Designing an antibody Fv against a putative pre-16S rRNA nuclease

This site mixes greasy side chains and backbone groups with charged arginine and glutamate, spread over helices, strands and loops. The chemical problem is to cover nonpolar surface while leaving every polar group a partner or access to water. The target is a putative pre-16S rRNA nuclease from the Parcubacteria group, possibly just one domain of it.

Target sequence: MKEYLGVDWGEKRIGLAVGNDEIKIATPFKTVANLEELLAVIEAEAIESLVIGDPRKMSGAAANNPLWLDFMARLQKKSACSVILLDERLSSLAADALPGTKKTKASRDEIAATLILQSYFDQVI

Starting Fv: VH: QVQLVQSGAEVKKPGASVKVSCKASGYTFTDFLISWVRQAPGQGLEWMGWIFSYDGRTSYNQKLQGRVTMTTDTSTSTAYMELRSLRSDDTAVYYCARFSDEGPTYFGYWGQGTLVTVSS VL: DIVMTQSPDSLAVSLGERATINCKSSQSLSLRSIRRNFLTWYQQKPGQPPKLLIYWASTRESGVPDRFSGSGSGTDFTLTISSLQAEDVAVYYCQSSLSLIATFGQGTKLEIK

Here is the predicted structure of the unmutated complex.
């Protein structure tokens, strides 16, 4: 049984979902602020694979986001987890267009991460 | 205060469509799913689907696929559920619901329900 | 697909006595990464929407009387009303809250004996 983390990356927040390859059900988990908190979750929960929405399938601006590129480079360097990039029609960059408060952020980000991970599970046979 | 206020009862003939509204207030509408659950008279709760108010993505109960459409209007914080090709066994109370703040998988907030009666 | 099965379908209990309602899931509702059981209980009185009673198998929603308690783990769960009161006459539903798709048990009708 392999543990997976669905990741909805954003500049200010990173939404997380959990699941495993036996049940193939994605569950909303938590929101973290940065890569360091993400790495702590990976270690604490013994995560073996990450499924991350790939914003590069959107506009060219999303493909060149230096914060996204830095996040990915540092993640790959600092973690032994397998990383799976999932083609995502909507990205966390599109989410910045919506108004929100710091008190309500967790549910939206965790829902988005859950949808990412569930899409991956729905592809595997 | 989170509130979900639904449109009034409807009477329809078989083959018609119905569109039930759910006006949300007291929270940031685009931060949550709106889920729809129905209950036939004397029967249990049946999950129909959800819509993510943020981007309009939906998931529908497979049994209803092809007959149900869920939409939102973010300018009015209103969710809609349309059920087409109505049959007499679609007679039910239709609820909208939102997940609790503490956990995004169980319903802390429910609309008052909308009775839809399908009769010839 | 997760199947949620309640037992009994209905029961009658005398005022002040203990009522016990069981819920069984076709799959485990426990996750290693999240040390919770994703099982929820609702109460529904005639003409009203469902009301959240218990989430994460055993946590009472705010305002729910402490005579309501939930227990169990994995696939087997129990709702207990320790001293039945007249206002507890309702239909009770369990729900798998493991995913964004809600799966309900068939319901248990509780009546005064």
């Amino acid at each position: 049984m392999k543990e997976y983390l669905g990741v909805d990356w954003g500049e200010k927040r990173i939404g997380l979902a959990v699941g495993n390859d036996e049940i193939k059900i994605a569950t909303p988990f938590k929101t973290v602020a940065n890569l360091e908190e993400l790495l702590a979750v990976i270690e604490a929960e013994a995560i073996e694979s990450l499924v991350i929405g790939d914003p590069r399938k959107m506009s060219g601006a999303a493909a060149n986001n230096p914060l996204w590129l830095d996040f990915m480079a540092r993640l790959q360097k600092k973690s032994a987890c397998s990383v799976i990039l999932l083609d995502e029609r909507l990205s966390s960059l599109a989410a910045d267009a919506l108004p929100g408060t710091k008190k309500t952020k967790a549910s939206r980000d965790e829902i988005a991460a859950t949808l990412i991970l569930q899409s991956y599970f729905d592809q595997v046979i | 205060q989170v509130q979900l206020v639904q449109s009034g009862a409807e009477v329809k003939k078989p083959g018609a469509s119905v569109k039930v509204s759910c006006k949300a207030s007291g929270y940031t509408f685009t931060d949550f799913l709106i889920s729809w659950v129905r209950q036939a008279p004397g029967q249990g709760l049946e999950w129909m689907g959800w819509i993510f108010s943020y981007d309009g993505r939906t998931s529908y109960n497979q049994k209803l696929q092809g007959r149900v459409t869920m939409t939102t209007d973010t300018s009015t914080s209103t969710a809609y559920m349309e059920l087409r090709s109505l049959r007499s066994d679609d007679t039910a109370v239709y609820y909208c619901a939102r997940f609790s703040d503490e956990g995004p998988t169980y319903f802390g907030y429910w609309g008052q329900g909308t009775l839809v009666t399908v009769s010839s | 697909d997760i199947v949620m099965t309640q037992s009994p379908d209905s029961l009658a209990v005398s005022l002040g006595e203990r009522a016990t309602i069981n819920c069984k899931s076709s799959q485990s509702l426990s996750l290693r990464s999240i040390r919770r059981n994703f099982l929820t209980w609702y109460q529904q009185k005639p003409g009203q929407p469902p009301k959240l009673l218990i989430y994460w198998a055993s946590t009472r929603e705010s305002g729910v009387p402490d005579r309501f308690s939930g227990s169990g783990s994995g696939t087997d769960f129990t709702l207990t009303i320790s001293s039945l009161q007249a206002e507890d006459v309702a239909v009770y539903y369990c729900q798998s809250s493991l995913s964004l798709i809600a799966t309900f048990g068939q319901g248990t009708k509780l009546e005064i004996k």

All structures and binding outcomes here come from computation, and none is measured. Residues are numbered sequentially along each chain, without an antibody numbering scheme. Each round mutates the current lead, initially the starting Fv, and is compared with it.

Round 1. Q: Heavy-chain Leu33, in CDR-H1, rests against target Ile111. Is predicted binding gained or reduced with p.Leu33Asp? A: Reduced, sharply, and the mutation is dropped. The variant has no reliable pose, so its contacts are unknown. A carboxylate facing isoleucine would probably give up water without finding a polar partner.

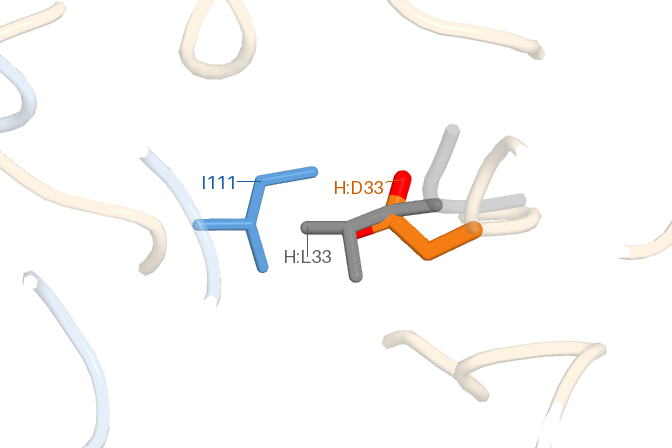
Heavy-chain p.Leu33Asp beside target Ile111, with the old side chain gray, the new one orange and the target blue. Throughout, dashed lines are the polar contacts of just the one model drawn; some don't hold up in repeat predictions, and the text doesn't count them.

Round 2. Q: In CDR-H2, heavy-chain Trp50 touches target Leu115, and heavy-chain Tyr54 touches target Leu98 and Arg108. Does p.Trp50Thr + p.Tyr54Arg improve predicted affinity? A: No, it drops steeply, and the current lead stays. No dependable pose emerges. Threonine offers less nonpolar surface, and arginine may repel target Arg108, but their effects cannot be separated.

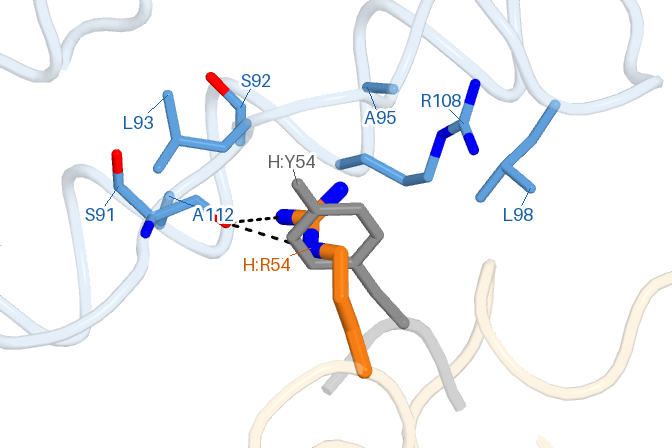
Heavy-chain p.Tyr54Arg with target residues including Ala95, Leu98 and Arg108.

Round 3. Q: Heavy-chain Tyr54 lies against target Leu98 and Arg108, while light-chain Arg32, in CDR-L1, grazes target Glu3, Glu45 and Ala46. How is predicted binding affected by heavy-chain p.Tyr54Asp + light-chain p.Arg32Ser? A: Negatively, by a wide margin, so neither is kept. The pose is uncertain. Both charges have now accompanied a loss at heavy-chain 54, suggesting that the ring matters, though each comes with another mutation.

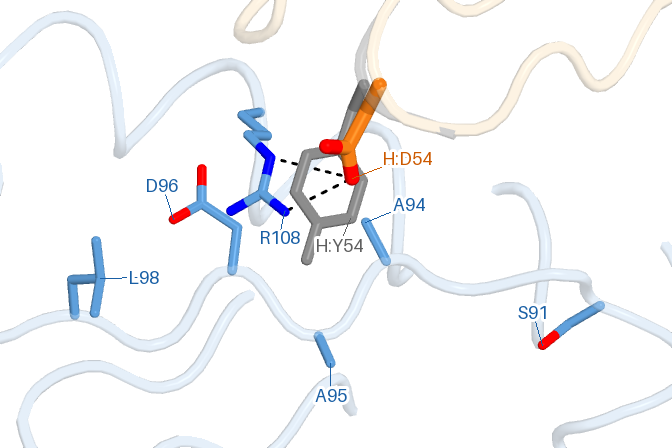
Heavy-chain p.Tyr54Asp with target residues including Asp96, Leu98 and Arg108.

Round 4. Q: Light-chain Leu100, in CDR-L3, contacts target Thr114. Does the p.Leu100Arg variant gain or lose predicted affinity compared with the current lead? A: It loses a great deal and is discarded. The model cannot place it with confidence. A long, charged side chain probably fits poorly against this largely nonpolar stretch of helix.

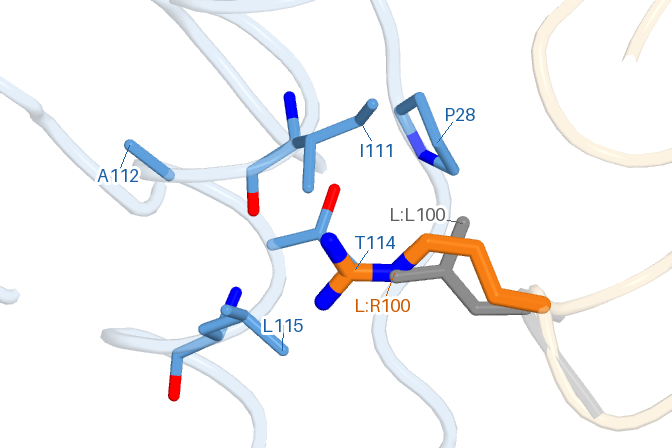
Light-chain p.Leu100Arg laid onto the earlier design's pose, near target Pro28, Ile111, Thr114 and Leu115.

Round 5. Q: Heavy-chain Arg57, in CDR-H2, leans on target Leu90 and Leu115, and light-chain Arg32 skims target Glu3, Glu45 and Ala46. In the model, does heavy-chain p.Arg57Lys + light-chain p.Arg32Asn tighten or loosen the complex? A: It loosens the complex greatly, and the starting Fv remains the current lead. There is no trustworthy pose. As in round 3, a positive charge near target glutamates disappears, which may contribute, but neither mutation is isolated.

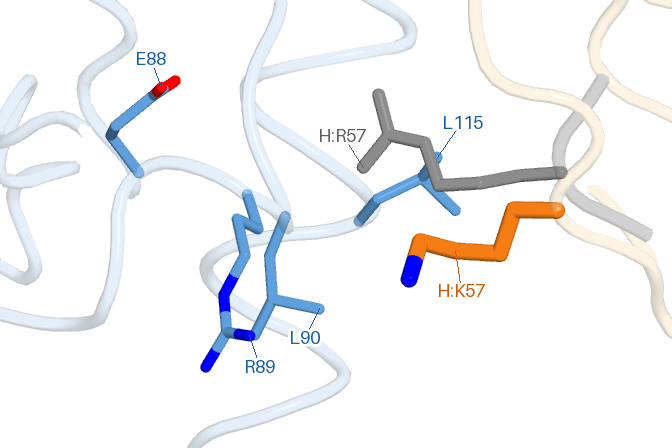
Heavy-chain p.Arg57Lys with target Glu88, Arg89, Leu90 and Leu115.

Round 6. Q: Light-chain Ser33, in CDR-L1, hydrogen-bonds to target Glu3 and touches target Val18 and Glu45. Is predicted binding gained or reduced with p.Ser33Arg? A: Gained, and this becomes the current lead. The arginine lies against target Glu45 and Ala46, without the hydrogen bond. Elsewhere, heavy-chain Pro104 reaches target Ile111 and light-chain Arg32 reaches target Met1. No salt bridge appears, so the gain may reflect how this particular design settles more than the charge itself.

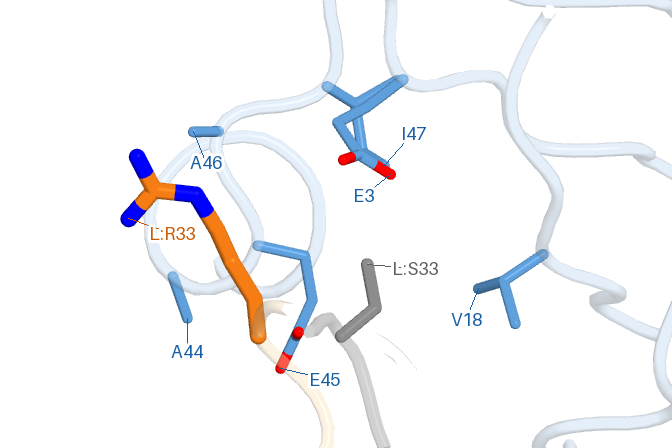
Light-chain p.Ser33Arg with target residues including Glu3, Val18, Glu45 and Ala46.

Round 7. Q: Light-chain Phe38, in CDR-L1, touches target Thr27, and light-chain Ser99, in CDR-L3, brushes target Ile25 and Ala26. Does p.Phe38Tyr + p.Ser99Gly improve predicted affinity? A: Yes, affinity improves, and both are carried forward. The tyrosine keeps the ring contact, while the glycine takes over a backbone hydrogen bond to target Thr27 from light-chain Leu98. Light-chain Leu100 gains target Pro28, but light-chain Leu31 loses its packing against target Thr27, and heavy-chain Pro104 loses target Ile111. Glycine may let the loop reseat against the strand, though the credit belongs to the pair.

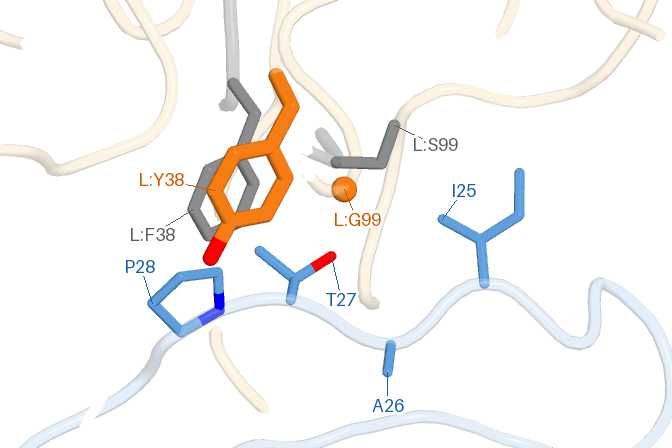
Light-chain p.Phe38Tyr + p.Ser99Gly with target Ile25, Ala26, Thr27 and Pro28.

Round 8. Q: Heavy-chain Pro104, in CDR-H3, sits against target Pro28. How is predicted binding affected by p.Pro104Leu? A: Positively, so the mutation joins the current lead. Leucine retains target Pro28 and adds target Ser107 and Glu110. Its longer reach probably fills space between strand and helix.

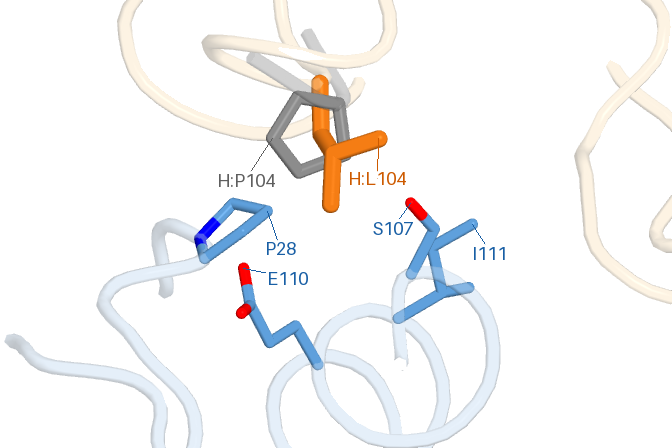
Heavy-chain p.Pro104Leu with target Pro28, Ser107, Glu110 and Ile111.

Round 9. Q: Heavy-chain Gly103, also in CDR-H3, only just reaches target Pro28. Does p.Gly103Ile gain or lose predicted affinity against the current lead? A: It loses affinity, and glycine stays. Isoleucine finds no lasting target contact. A side chain here may restrict the loop's shape while offering nothing in return.

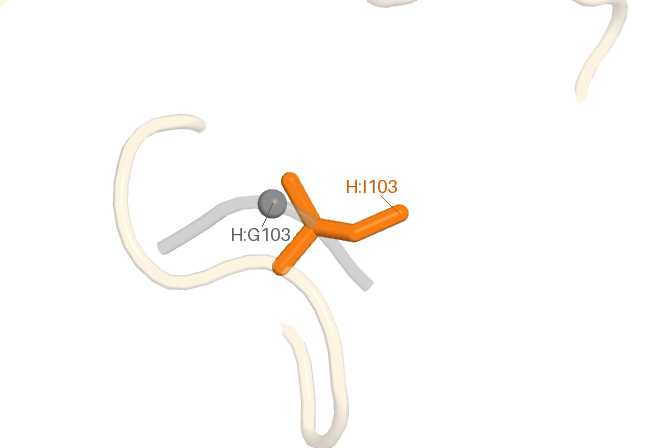
Heavy-chain p.Gly103Ile, with no target residue near enough to draw.

Round 10. Q: Heavy-chain Arg57 now rests on target Leu115. In the model, does p.Arg57Asn tighten or loosen the complex? A: Neither; the modelled binding is about the same, and arginine is retained. Asparagine scarcely reaches target Leu115, so this contact seems dispensable. That points toward light-chain Arg32 as the cause in round 5, although the substitution and the surrounding design differ.

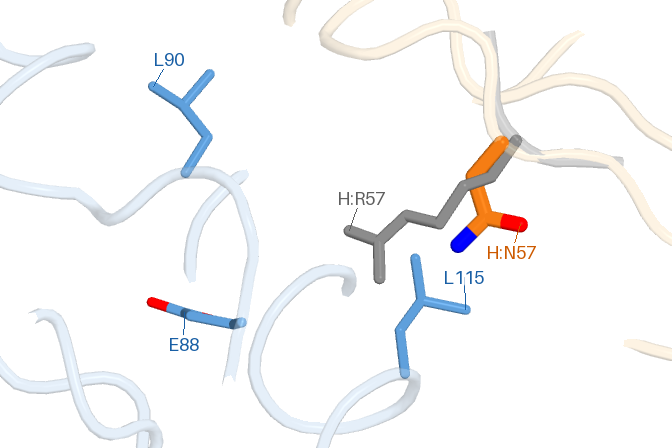
Heavy-chain p.Arg57Asn with target Glu88, Leu90 and Leu115.

Round 11. Q: Light-chain Ile34, in CDR-L1, nestles against target Val18, Phe29 and Glu45. Is predicted binding gained or reduced with p.Ile34Arg? A: Neither; it is essentially unchanged, and the current lead stands. The new arginine has no persistent target contact, but neighbouring light-chain Arg35 forms a salt bridge with target Glu45. That pairing may offset the lost packing.

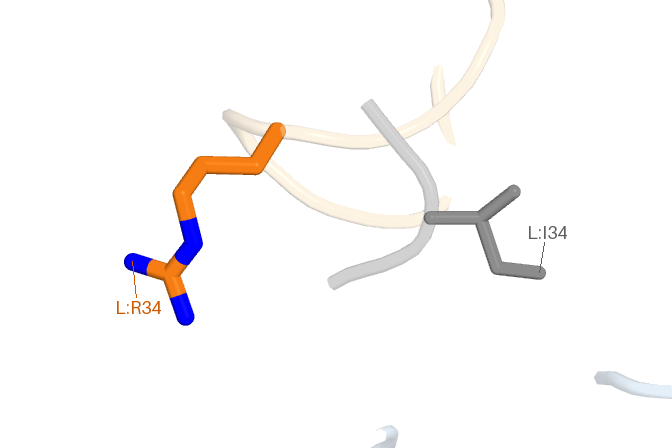
Light-chain p.Ile34Arg, with the old binder laid onto the new pose and no target residue near enough to draw.

Round 12. Q: Light-chain Arg33 now touches target Glu3 and Glu45. Does the reversal p.Arg33Ser improve predicted affinity? A: No, affinity is roughly steady, and arginine stays. Serine touches only target Glu45. The advantage seen in round 6 apparently depends on the rest of the design, and these contacts do not explain why it fades.

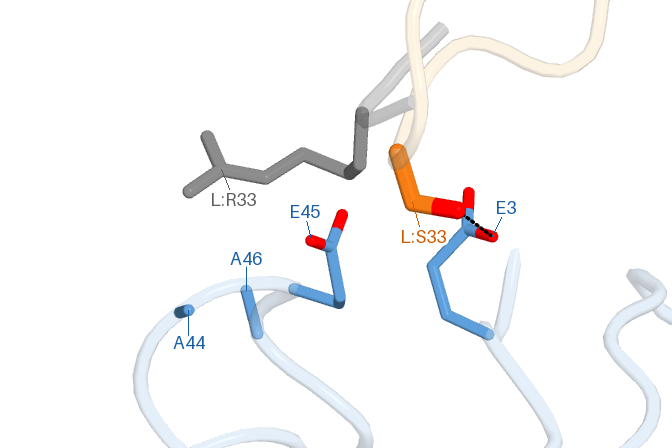
Light-chain p.Arg33Ser with target Glu3, Ala44, Glu45 and Ala46.

Round 13. Q: Light-chain Leu98, in CDR-L3, lies against target Ile25. How is predicted binding affected by p.Leu98Trp? A: Negatively, and leucine is kept. Tryptophan touches target Ile25 and Thr27 and hydrogen-bonds to the backbone of that isoleucine, while light-chain Arg32 gains a salt bridge to target Glu3. However, heavy-chain Phe52 loses target Arg108. The bulky ring may shift the Fv, trading a better fit elsewhere for local contacts.

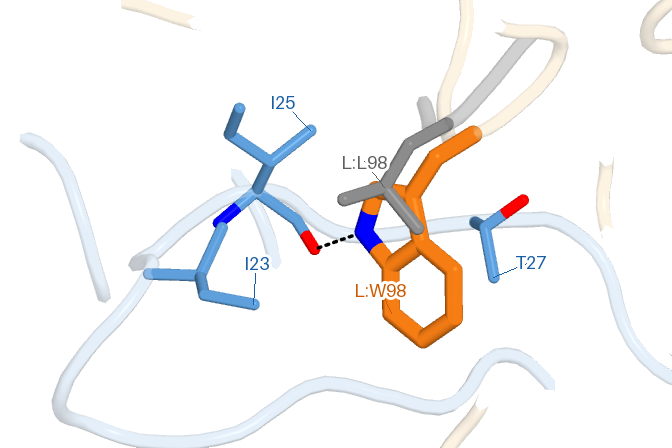
Light-chain p.Leu98Trp with target Ile23, Ile25 and Thr27.

Round 14. Q: Heavy-chain Gly103 has only its glancing contact with target Pro28. Does p.Gly103Phe gain or lose predicted affinity against the current lead? A: It loses affinity and is set aside. The ring makes no stable target contact, although heavy-chain Leu104 picks up target Ile111. With isoleucine also disfavored, the loop probably benefits from glycine's small size or backbone freedom.

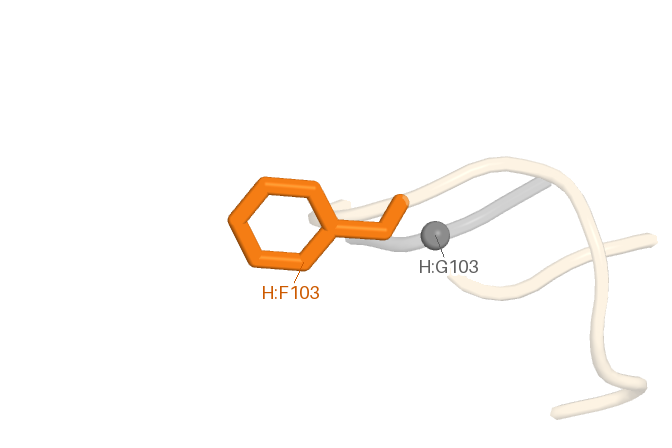
Heavy-chain p.Gly103Phe, with no target residue near enough to draw.

Round 15. Q: Light-chain Leu31, in CDR-L1, lightly brushes target Val18, Asn20 and Thr27. In the model, does p.Leu31Tyr tighten or loosen the complex? A: Neither to any real extent, so it is not adopted. Tyrosine meets target Val18, Gly19, Ile23 and Thr27, and hydrogen-bonds to target Thr27 and the backbone of target Ile25. The contacts leave this tie unexplained, though the new bonds may merely replace bonds to water.

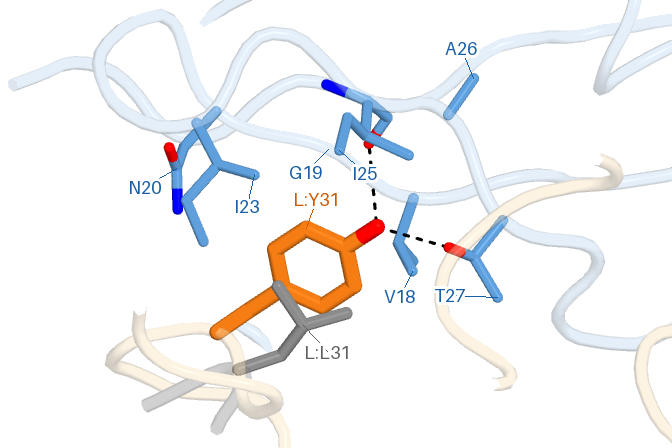
Light-chain p.Leu31Tyr with target residues including Val18, Gly19, Ile23, Ile25 and Thr27.

Round 16. Q: Heavy-chain Phe52, in CDR-H2, covers target Arg108, Ile111 and Leu115, while light-chain Gln27, in CDR-L1, grazes target Ile23. Is predicted binding gained or reduced with heavy-chain p.Phe52Ala + light-chain p.Gln27Tyr? A: Reduced, and both are dropped. Alanine keeps no steady contact, and heavy-chain Asp31 loses its packing against target Arg108. The tyrosine meets target Glu22 and Ile23, and light-chain Arg32 reaches target Glu3. Uncovering the helix is the likelier cause, but neither mutation is tested alone.

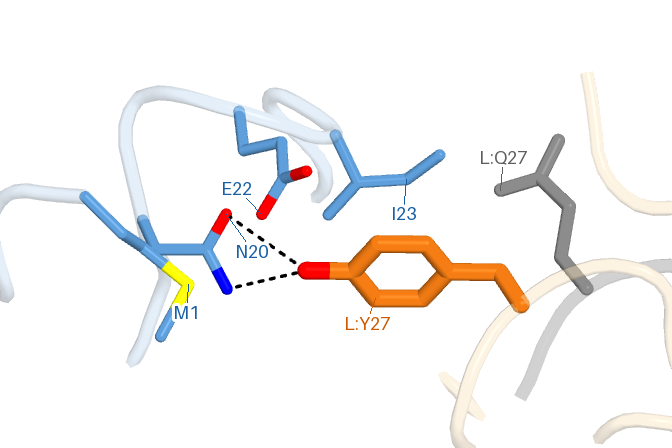
Light-chain p.Gln27Tyr with target Met1, Asn20, Glu22 and Ile23.

Round 17. Q: Light-chain Ile34 contacts target Val18, Phe29 and Glu45. Does p.Ile34Tyr improve predicted affinity? A: No, affinity holds about level, and isoleucine remains. Tyrosine touches the same residues. Taken with the arginine result, this suggests a position that tolerates quite different side chains.

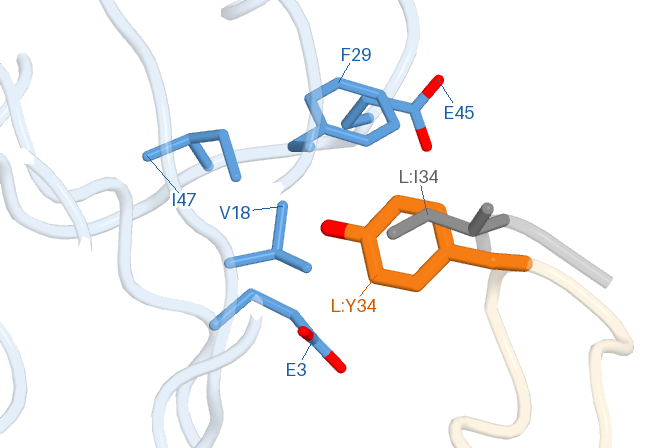
Light-chain p.Ile34Tyr with target residues including Val18, Phe29 and Glu45.

The best design overall is the current lead from round 8, carrying heavy-chain p.Pro104Leu and light-chain p.Ser33Arg + p.Phe38Tyr + p.Ser99Gly. It is predicted to bind far better than the starting Fv, with a confidently modelled interface.

Final Fv: VH: QVQLVQSGAEVKKPGASVKVSCKASGYTFTDFLISWVRQAPGQGLEWMGWIFSYDGRTSYNQKLQGRVTMTTDTSTSTAYMELRSLRSDDTAVYYCARFSDEGLTYFGYWGQGTLVTVSS VL: DIVMTQSPDSLAVSLGERATINCKSSQSLSLRRIRRNYLTWYQQKPGQPPKLLIYWASTRESGVPDRFSGSGSGTDFTLTISSLQAEDVAVYYCQSSLGLIATFGQGTKLEIK

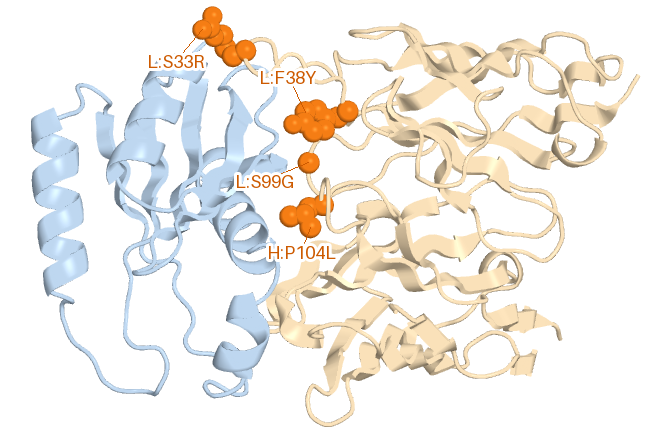
The whole final complex, with the target pale blue, the binder pale orange and side chains that differ from the start as orange spheres.

What does this target want from a binder? The predictions favor nonpolar cover for the target helix bearing Arg108, Ile111, Thr114 and Leu115. Leucine suits heavy-chain 33 and light-chain 100, where the charges tried are strongly disfavored. Aromatic rings at heavy-chain 50, 52 and 54 look worth keeping, though that evidence comes from paired mutations. Heavy-chain Asp31 supplies a salt bridge to target Arg108 and a hydrogen bond to target Thr104, but is never varied.

Around target Ile25, Thr27 and Pro28, the predictions favor a close fit: leucine at heavy-chain 104 to span strand and helix, light-chain Tyr38 and Gly99 together, and leucine over tryptophan at light-chain 98. They also favor glycine over bulky side chains at heavy-chain 103.

Near target Glu3 and Glu45, keeping light-chain Arg32 is prudent, although its role is not isolated. Light-chain 31, 33 and 34 and heavy-chain 57 tolerate the substitutions tried in the best design. Above all, the predictions favor keeping charge off the nonpolar contacts and avoiding bulk that adds local contacts while disturbing the hold on the helix.